What stands out on this target is an arginine in an exposed loop, a positive charge ringed by small polar residues, with a greasy helix on one side and the acidic tail end of the chain on the other. The target is a YCII-related domain-containing protein from Pseudomonadota, and the binder is an antibody Fv. Every structure and every binding outcome here is computed, not measured: plausible, but only a prediction.

Target: MFIISITYKVDLSLVEQHLEAHRTYLDKYYSNGIFVISGATKPRTGGTIIARASRRVIIEAIVKEDPFYKAGIADYSIVEFVPSKARVGLETLLEG

Starting Fv, heavy then light chain: VH: QVQLKQSGAELMKPGASVKISCKATGYTYTLGSAEWVKQRPGHGLEWIGEINPSAGITNYNEKFKGKATLTADTSSNTAYMQLSSLTSEDSAVYYCARESPLRSGETLQYLMEFWGQGTSVTVSS VL: DIQLTQSPASLSASVGETVTITCRASGNIDGELAWYQQKQGKSPQLLVYNADTLLDGVPSRFSGSGSGTQYSLKINSLQPEDFGNYYCQHLYDLPFTFGGGTKLELK

Modelled complex:
């Protein structure tokens, strides 16, 4: 299981120019089950994506597809963790 | 019960291409990659590469880049490997495998638990 | 690339004997090692993962151990069904290379 932290390097007005493309990218990875949940940080200095994959290298490749990454407007950090507990109804998250 | 069924044996001419299929039934691990392994007599097992079927992301052993091409069809739960520009060195049994998440203490790792029956490829001289 | 050196390449033993197969990595693999059994004409079967953890259904006479660069598979009290080929594989970094194999034959 992975925590992807996005930190903007540019003003929000420039971020918003890429936001529709970014949301389409997110929709792709929601539809294939890799992205679990995402949202803007508060204050809005970036975003967070919770993602599932069998290997870190898969997440690293997926991050490079983000329009924000391609435009060079954000920095990315990836924290991997091993899920040990999940709420009833979310047990599939224990698969990583 | 997980079963991996590979396509049948192939007798091929040098320079041709071949596409091997691997259909999974009963496989429910959406994050598990399909893995491909080559076995020639006297050469043991060689890891070719993997494909994440959900993302279409591939990782190849550098030795097999340009030789092998991995694809997947998620709607039919089928992985494919195409071998191009066949030579006698490509004559082997090719296995597909599917990963499952396995725990050991505080670790979780995807491992090649489920294997296909193998596909024999013979390239004539 | 991390290479795995497996030894011995072949081994003859009798039913009831105890054998040990070794796997040495060219760099640290942090316990991310699997062991497979392959009987003639069959697909490989996972036995041990994470160096020392048995897959469910594998007999307790099998045991894995090791850390860092050195690993072993031990088979206590060999049974007739244990003869075949054994391979180690690391899953630490790409590519996920295999050892050269050990053929275990009935003496």
């Amino acid at each position: 299981m992975f925590i992807i932290s996005i930190t903007y390097k540019v003003d929000l007005s420039l971020v918003e120019q890429h936001l529709e493309a970014h949301r389409t990218y997110l929709d792709k990875y929601y539809s294939n089950g890799i992205f679990v949940i995402s949202g803007a940080t508060k204050p809005r200095t970036g975003g967070t994506i919770i993602a599932r994959a069998s290997r870190r290298v898969i997440i690293e490749a997926i991050v490079k597809e983000d329009p924000f990454y391609k435009a060079g407007i954000a920095d990315y950090s990836i924290v991997e963790f091993v899920p040990s507990k999940a709420r009833v109804g979310l047990e599939t998250l224990l698969e990583g | 019960q997980v079963q991996l069924k590979q396509s049948g044996a192939e007798l091929m001419k040098p320079g041709a291409s071949v596409k091997i299929s691997c259909k999974a039934t009963g496989y429910t691990y959406t994050l598990g990659s399909a893995e491909w392994v080559k076995q020639r007599p006297g050469h043991g097992l060689e890891w070719i590469g993997e494909i994440n079927p959900s993302a279409g992301i591939t990782n190849y052993n550098e030795k097999f880049k340009g030789k092998a091409t991995l694809t997947a069809d998620t709607s039919s739960n089928t992985a494919y490997m195409q071998l191009s520009s066949l030579t006698s060195e490509d004559s082997a049994v090719y296995y597909c495998a599917r990963e499952s998440p396995l725990r050991s203490g505080e670790t979780l790792q995807y491992l090649m638990e489920f294997w296909g029956q193998g596909t024999s490829v013979t390239v004539s001289s | 690339d991390i290479q795995l050196t497996q030894s011995p390449a072949s081994l003859s033993a009798s039913v009831g004997e105890t054998v040990t197969i070794t796997c040495r990595a060219s760099g640290n693999i942090d316990g991310e090692l699997a062991w497979y059994q392959q009987k003639q004409g069959k697909s490989p079967q996972l036995l041990v993962y994470n160096a020392d953890t048995l897959l469910d259904g594998v007999p307790s006479r099998f045991s894995g151990s090791g850390s860092g660069t050195q690993y072993s598979l031990k088979i206590n009290s060999l049974q007739p069904e244990d003869f075949g080929n054994y391979y180690c594989q690391h899953l630490y970094d790409l590519p996920f290379t295999f050892g050269g194999g050990t053929k275990l034959e009935l003496k």

H: marks the heavy chain and L: the light chain. Numbering runs sequentially along each chain, so it is not Kabat or IMGT.

The arginine is target Arg55. In the starting model it forms salt bridges with three heavy-chain acids: H:Glu35 (CDR-H1), H:Glu50 (CDR-H2) and H:Glu99 (CDR-H3). L:Phe96 in CDR-L3 also packs on it. Nearby, H:Asn52 and H:Ile57 rest on the helix residues Ile58, Ala61 and Ile62 of the target, while L:Leu94 covers target Val57. CDR-H3 reaches the far side, where H:Pro101, H:Leu108 and H:Tyr110 pack around target Glu95, and H:Arg103 hydrogen-bonds to the backbone of target Pro83 and Leu94. Each mutant below is built on the template, meaning the best design so far, and replaces it only if it is predicted to bind better.

The first mutant carries two CDR-H3 substitutions, H:Arg103→Gly and H:Tyr110→Phe. It is a much poorer predicted binder, so the template stays. In the template, H:Arg103 holds the backbone of target Pro83 and Leu94, while H:Tyr110 packs on target Ser54 and Glu95 and hydrogen-bonds to the Glu95 backbone. The mutant gives no reliable placement for either new residue. Glycine has no side chain to replace arginine's hydrogen bonds, which probably hurts, but this pair can't say how the damage divides between the two positions.

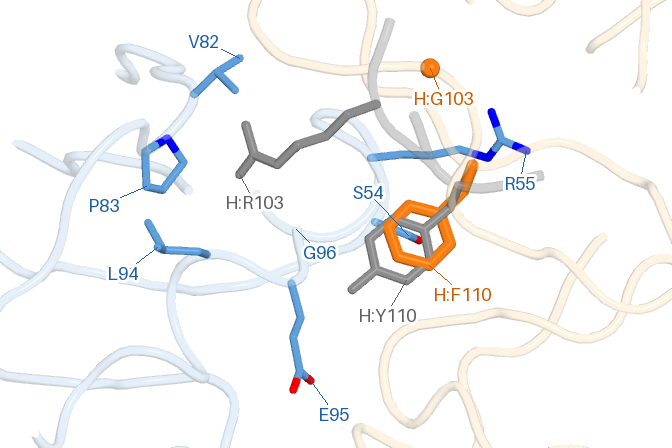
H:Arg103→Gly and H:Tyr110→Phe near target Ser54, Arg55, Val82, Pro83, Leu94, Glu95 and Gly96, with the old side chains in gray, the new ones in orange and the target's residues in blue. Only one of the repeated predictions is pictured each time, with dashes for its possible hydrogen bonds; the discussion ignores those that don't recur across predictions.

Next comes H:Arg103→Tyr alone. This mutant is a poorer predicted binder, and the template is unchanged. The arginine's hydrogen bonds to the Pro83 and Leu94 backbone disappear, and the tyrosine only grazes target Val82 and Leu94. Some contacts appear elsewhere: H:Ile57 packs on target Ile58, H:Glu99 hydrogen-bonds to target Ser54, and the backbone of H:Tyr110 bonds to target Arg55. They evidently don't make up the difference. The likely reason is that tyrosine lacks the charged, multi-donor end that lets arginine serve two backbone sites.

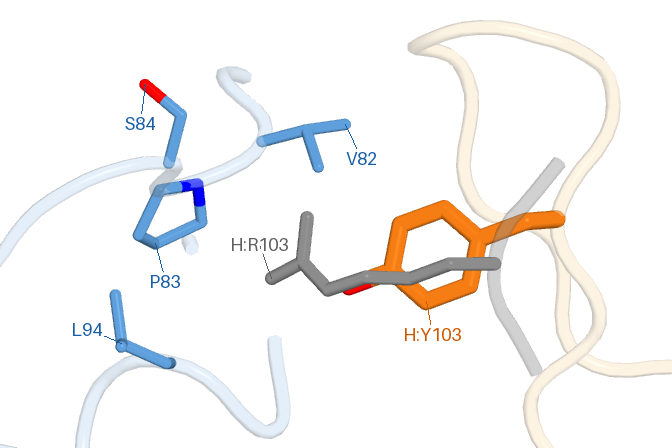
H:Arg103→Tyr beside target Val82, Pro83, Ser84 and Leu94.

At the base of the same loop, the substitution is H:Tyr110→Trp. As a predicted binder it is about level with the template, which is kept. Tryptophan still packs on target Ser54, but the packing on target Glu95 and the hydrogen bond to its backbone are gone. Contacts from H:Leu31 to target Ala53 and from H:Leu108 to target Glu95 drop out too. One reading is that a large aromatic ring against Ser54 supplies much of what this position offers, enough to offset those losses.

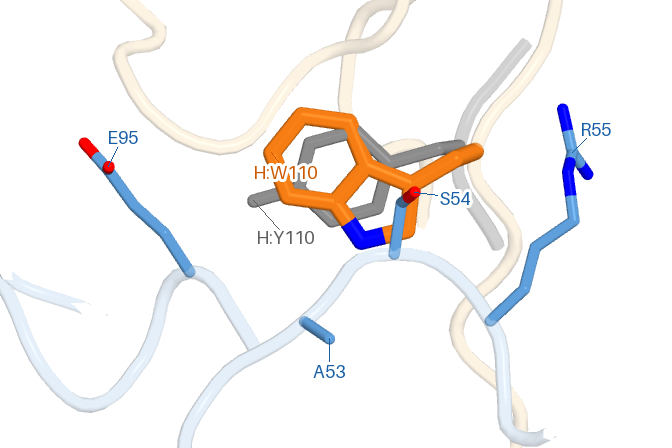
H:Tyr110→Trp with target Ala53, Ser54, Arg55 and Glu95.

Another CDR-H3 double follows: H:Pro101→Ile with H:Leu108→Ser. The result is a poorer predicted binder, and the template carries on. Before the change, H:Pro101 packs on target Glu95 and H:Leu108 packs on target Val82 and Glu95. Afterwards, neither new side chain has a placement worth trusting. Serine is smaller and more polar than leucine, so weaker packing on Val82 is a reasonable guess, but the two substitutions aren't separated here.

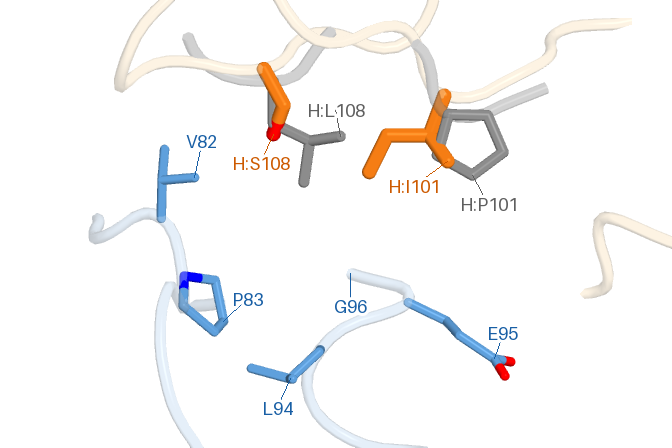
H:Pro101→Ile and H:Leu108→Ser around target Val82, Pro83, Leu94, Glu95 and Gly96.

Now CDR-H2, with H:Glu50→Phe, which removes one of the three acids facing target Arg55. This mutant is a better predicted binder and becomes the new template. The salt bridge is replaced by packing on both target Arg55 and target Ile58. H:Ile57 also gains packing on Ile58, and the backbone of H:Tyr110 now hydrogen-bonds to Arg55. Phenylalanine probably suits the spot because it is hydrophobic, like Ile58, while acid remains nearby at H:Glu99 to answer the arginine's charge.

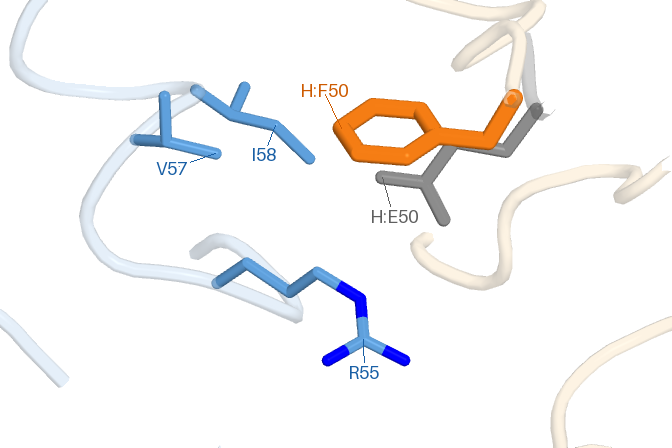
H:Glu50→Phe against target Arg55, Val57 and Ile58.

With H:Phe50 in place, attention moves to H:Glu99 in CDR-H3, substituted as H:Glu99→Asp. The mutant and the template come out about equal as predicted binders, so H:Glu99 stays. The salt bridge to target Arg55 is there before and after. Aspartate is shorter but carries the same negative charge, which is likely why so little changes.

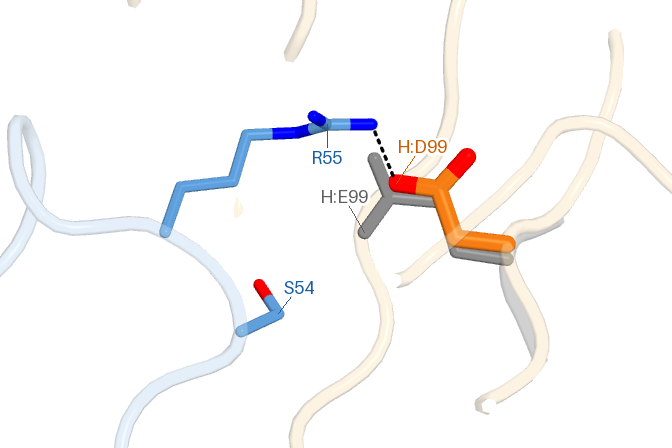
H:Glu99→Asp facing target Ser54 and Arg55.

Then a pair spanning two loops: H:Leu31→Ile in CDR-H1 and H:Tyr110→Glu in CDR-H3. It is a far poorer predicted binder, and the template holds. In the template, H:Leu31 packs on target Arg52 and Ala53 and its backbone hydrogen-bonds to target Ser54, while H:Tyr110 packs on Ser54 and Glu95 and bonds to the backbone of Arg55 and Glu95's surroundings through its own backbone and side chain respectively. Neither replacement is placed with any confidence. A negative charge set near target Glu95 should be repelled, so the glutamate is the natural suspect, though the pair doesn't prove it.

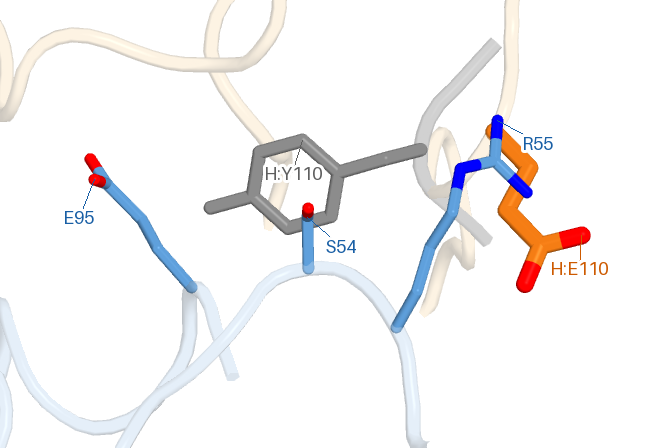
H:Tyr110→Glu, with the mutant laid onto the earlier design's pose, near target Ser54, Arg55 and Glu95.

At the edge of CDR-H1, the substitution is H:Tyr29→Arg. This one is neither a better nor a poorer predicted binder to any clear degree, and the template remains. H:Tyr29 makes only marginal contact with target Glu95, and the arginine settles on nothing in particular. Around it, H:Ser33 gains a hydrogen bond to target Ser54, while H:Leu31 loses its packing on target Ala53 and its backbone bond to Ser54. On paper, arginine could pair with Glu95, but the model shows no such contact. With so little to lose at this position, a flat result is unsurprising.

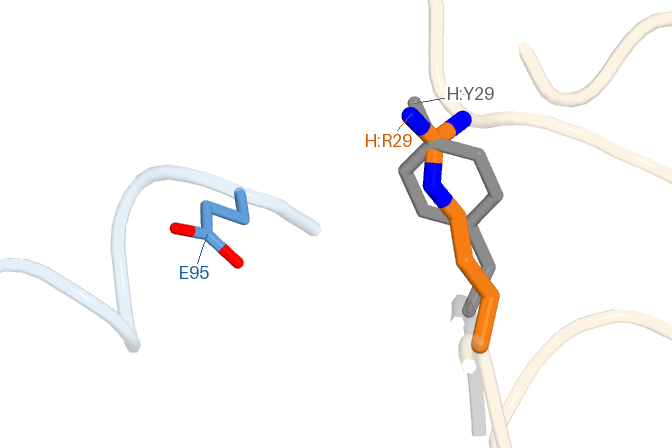
H:Tyr29→Arg near target Glu95.

Back in CDR-H3, the next mutant is a single substitution, H:Tyr110→Asn. It is a much poorer predicted binder, and the template is retained. All of the tyrosine's contacts go, including packing on target Ser54 and Glu95, and the asparagine finds no lasting partner. H:Leu31 also lets go of target Ala53 and Ser54, and H:Arg103 loses its bond to the Pro83 backbone. Asparagine is polar but small and has no ring, so the missing aromatic bulk is the probable cause.

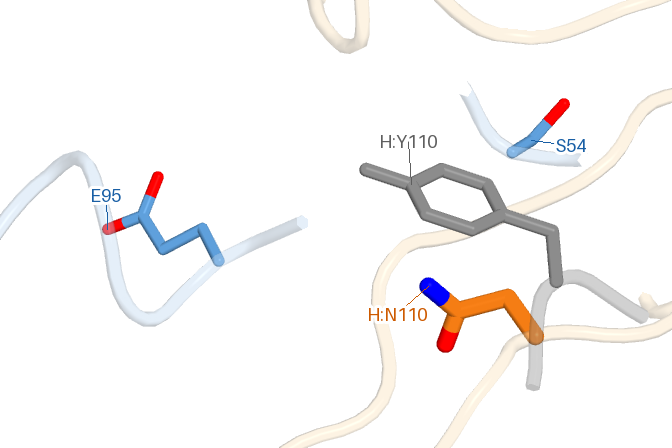
H:Tyr110→Asn with target Ser54 and Glu95.

H:Glu99 comes up again, this time as H:Glu99→Gln. The mutant is a poorer predicted binder than the template, which still has glutamate. The salt bridge to target Arg55 is replaced by a hydrogen bond to target Ser54, and packing by H:Leu31 on Ala53 and by H:Pro101 on Glu95 is lost. Glutamine is nearly the same size as glutamate but uncharged, so the lost charge is the likeliest explanation.

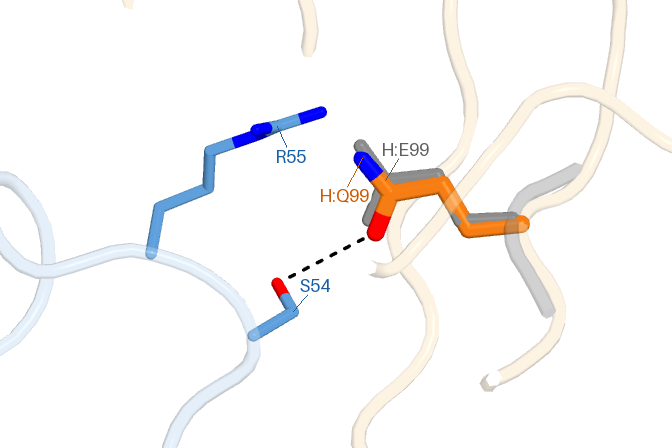
H:Glu99→Gln facing target Ser54 and Arg55.

The next double is H:Arg103→Met with H:Tyr110→Thr. Again the mutant is a far poorer predicted binder, and nothing is carried forward. Methionine packs on target Val82 but cannot replace the arginine's hydrogen bonds to the Pro83 and Leu94 backbone. Threonine still touches target Ser54, packing on it and bonding to its backbone, yet the contacts with Arg55 and Glu95 vanish. Even H:Phe50 loses its packing on Arg55. Losing arginine's polar reach and tyrosine's ring together may account for the size of the drop, with the shares unknown.

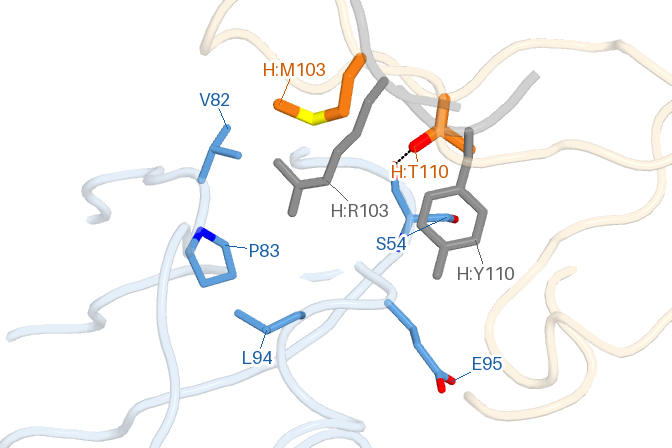
H:Arg103→Met and H:Tyr110→Thr among target Ser54, Val82, Pro83, Leu94 and Glu95.

H:Pro101→Leu tests that CDR-H3 position alone. The substitution makes a poorer predicted binder, so proline stays in the template. Oddly, the leucine still packs on target Glu95, just as the proline does. What goes missing is elsewhere: H:Leu31's contacts with target Ala53 and Ser54, and H:Arg103's bond to the Pro83 backbone. Proline is more rigid than leucine, so a loosened loop is possible, but the contacts don't settle it.

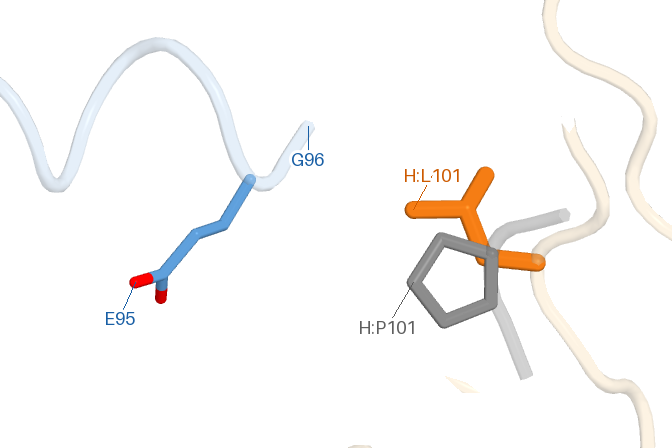
H:Pro101→Leu near target Glu95 and Gly96.

The light chain now gets two substitutions, L:Gly31→Asn in CDR-L1 and L:Phe96→Trp in CDR-L3. Together they give a better predicted binder, and both go into the template. L:Gly31 has no steady target contact, and neither does the asparagine. At position 96, phenylalanine and tryptophan both pack on target Arg55. Tryptophan offers a larger aromatic surface, which may help, but the pair was never split, so the credit stays shared.

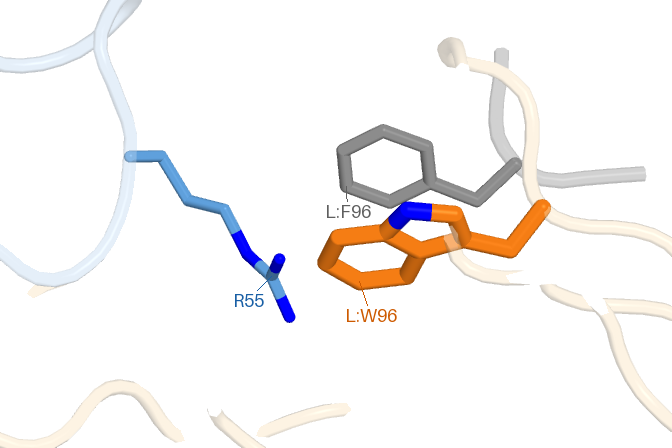
L:Phe96→Trp against target Arg55.

On this template, H:Tyr110→Phe appears by itself. It is much the same predicted binder as its parent, and tyrosine is kept. The ring still packs on target Ser54 and the backbone bond to Arg55 remains; only the side-chain hydrogen bond to the Glu95 backbone is lost. Phenylalanine is tyrosine without the hydroxyl, so that one bond seems to add little here.

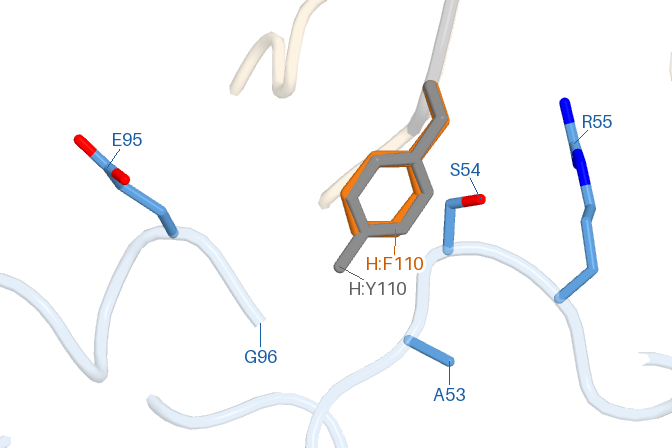
H:Tyr110→Phe with target Ala53, Ser54, Arg55, Glu95 and Gly96.

In CDR-H1, the substitution is H:Ser33→Asn. This mutant is a better predicted binder and becomes the template. The serine only brushes target Ser54 and Ile58, whereas the asparagine hydrogen-bonds to Ser54. Its longer polar side chain probably makes that contact easier to reach.

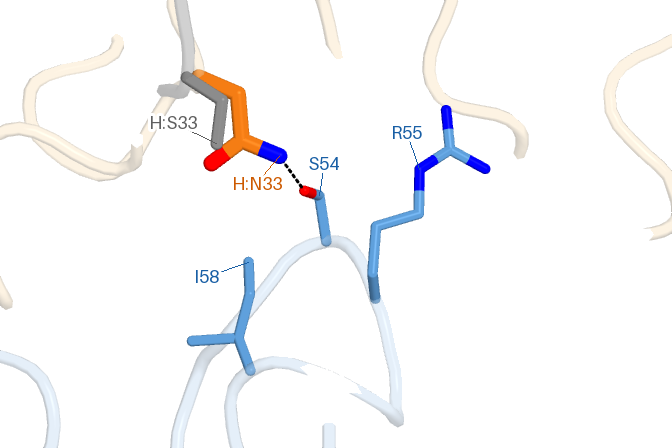
H:Ser33→Asn near target Ser54, Arg55 and Ile58.

One more double combines H:Ala55→Tyr in CDR-H2 with H:Arg103→Trp in CDR-H3. It is a much poorer predicted binder, and the template survives intact. H:Ala55 sits lightly near target Tyr29, Asn32, Ile34 and Ile62, while H:Arg103 holds the Pro83 and Leu94 backbone. Neither new aromatic is modelled reliably. Tyrosine is far bulkier than alanine and may crowd its spot, but the loss of H:Arg103 clouds any verdict on it.

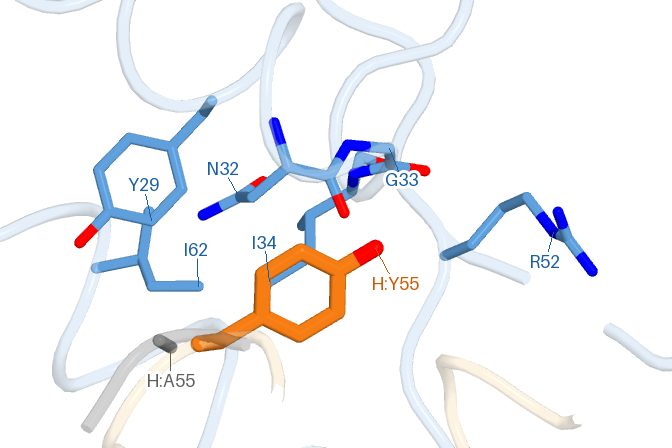
H:Ala55→Tyr, with the mutant laid onto the earlier design's pose, near target Tyr29, Asn32, Gly33, Ile34, Arg52 and Ile62.

The overall best is therefore the template with H:Ser33→Asn, H:Glu50→Phe, L:Gly31→Asn and L:Phe96→Trp, a far better predicted binder than the starting Fv.

Final Fv, heavy then light chain: VH: QVQLKQSGAELMKPGASVKISCKATGYTYTLGNAEWVKQRPGHGLEWIGFINPSAGITNYNEKFKGKATLTADTSSNTAYMQLSSLTSEDSAVYYCARESPLRSGETLQYLMEFWGQGTSVTVSS VL: DIQLTQSPASLSASVGETVTITCRASGNIDNELAWYQQKQGKSPQLLVYNADTLLDGVPSRFSGSGSGTQYSLKINSLQPEDFGNYYCQHLYDLPWTFGGGTKLELK

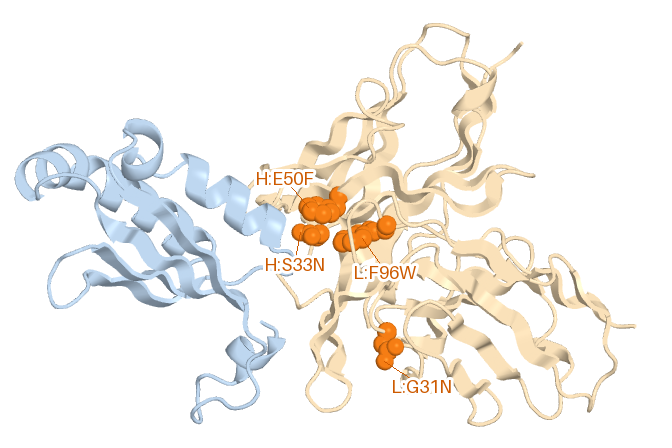
The whole final complex, with the target in pale blue, the binder in pale orange and the side chains that differ from the start as orange spheres.

So what does this target want, as far as the predictions go? Around target Arg55, they favor a mix of charge and flat hydrophobic surface, not acids everywhere. Keep a negative charge at H:99, where Asp does about as well as Glu and neutral Gln does worse. Put Phe at H:50, where it also covers target Ile58. An aromatic at L:96 is sensible, with Trp favored only as part of its pair.

At H:110, keep an aromatic ring: Tyr, Phe and Trp come out about level when changed alone, while Asn is much worse. Glu and Thr also sit in much poorer mutants, but each with a partner. H:103 wants Arg for the Pro83 and Leu94 backbone. Tyr is worse alone, and Gly, Met and Trp all appear in much poorer doubles. Keep Pro at H:101, since Leu is worse even though it holds the Glu95 contact. Asn at H:33 is favored for its bond to target Ser54.

H:29 looks tolerant, at least of Arg. The cases against Ser at H:108, Ile at H:31 and Tyr at H:55 remain open, because each was only tried alongside another change.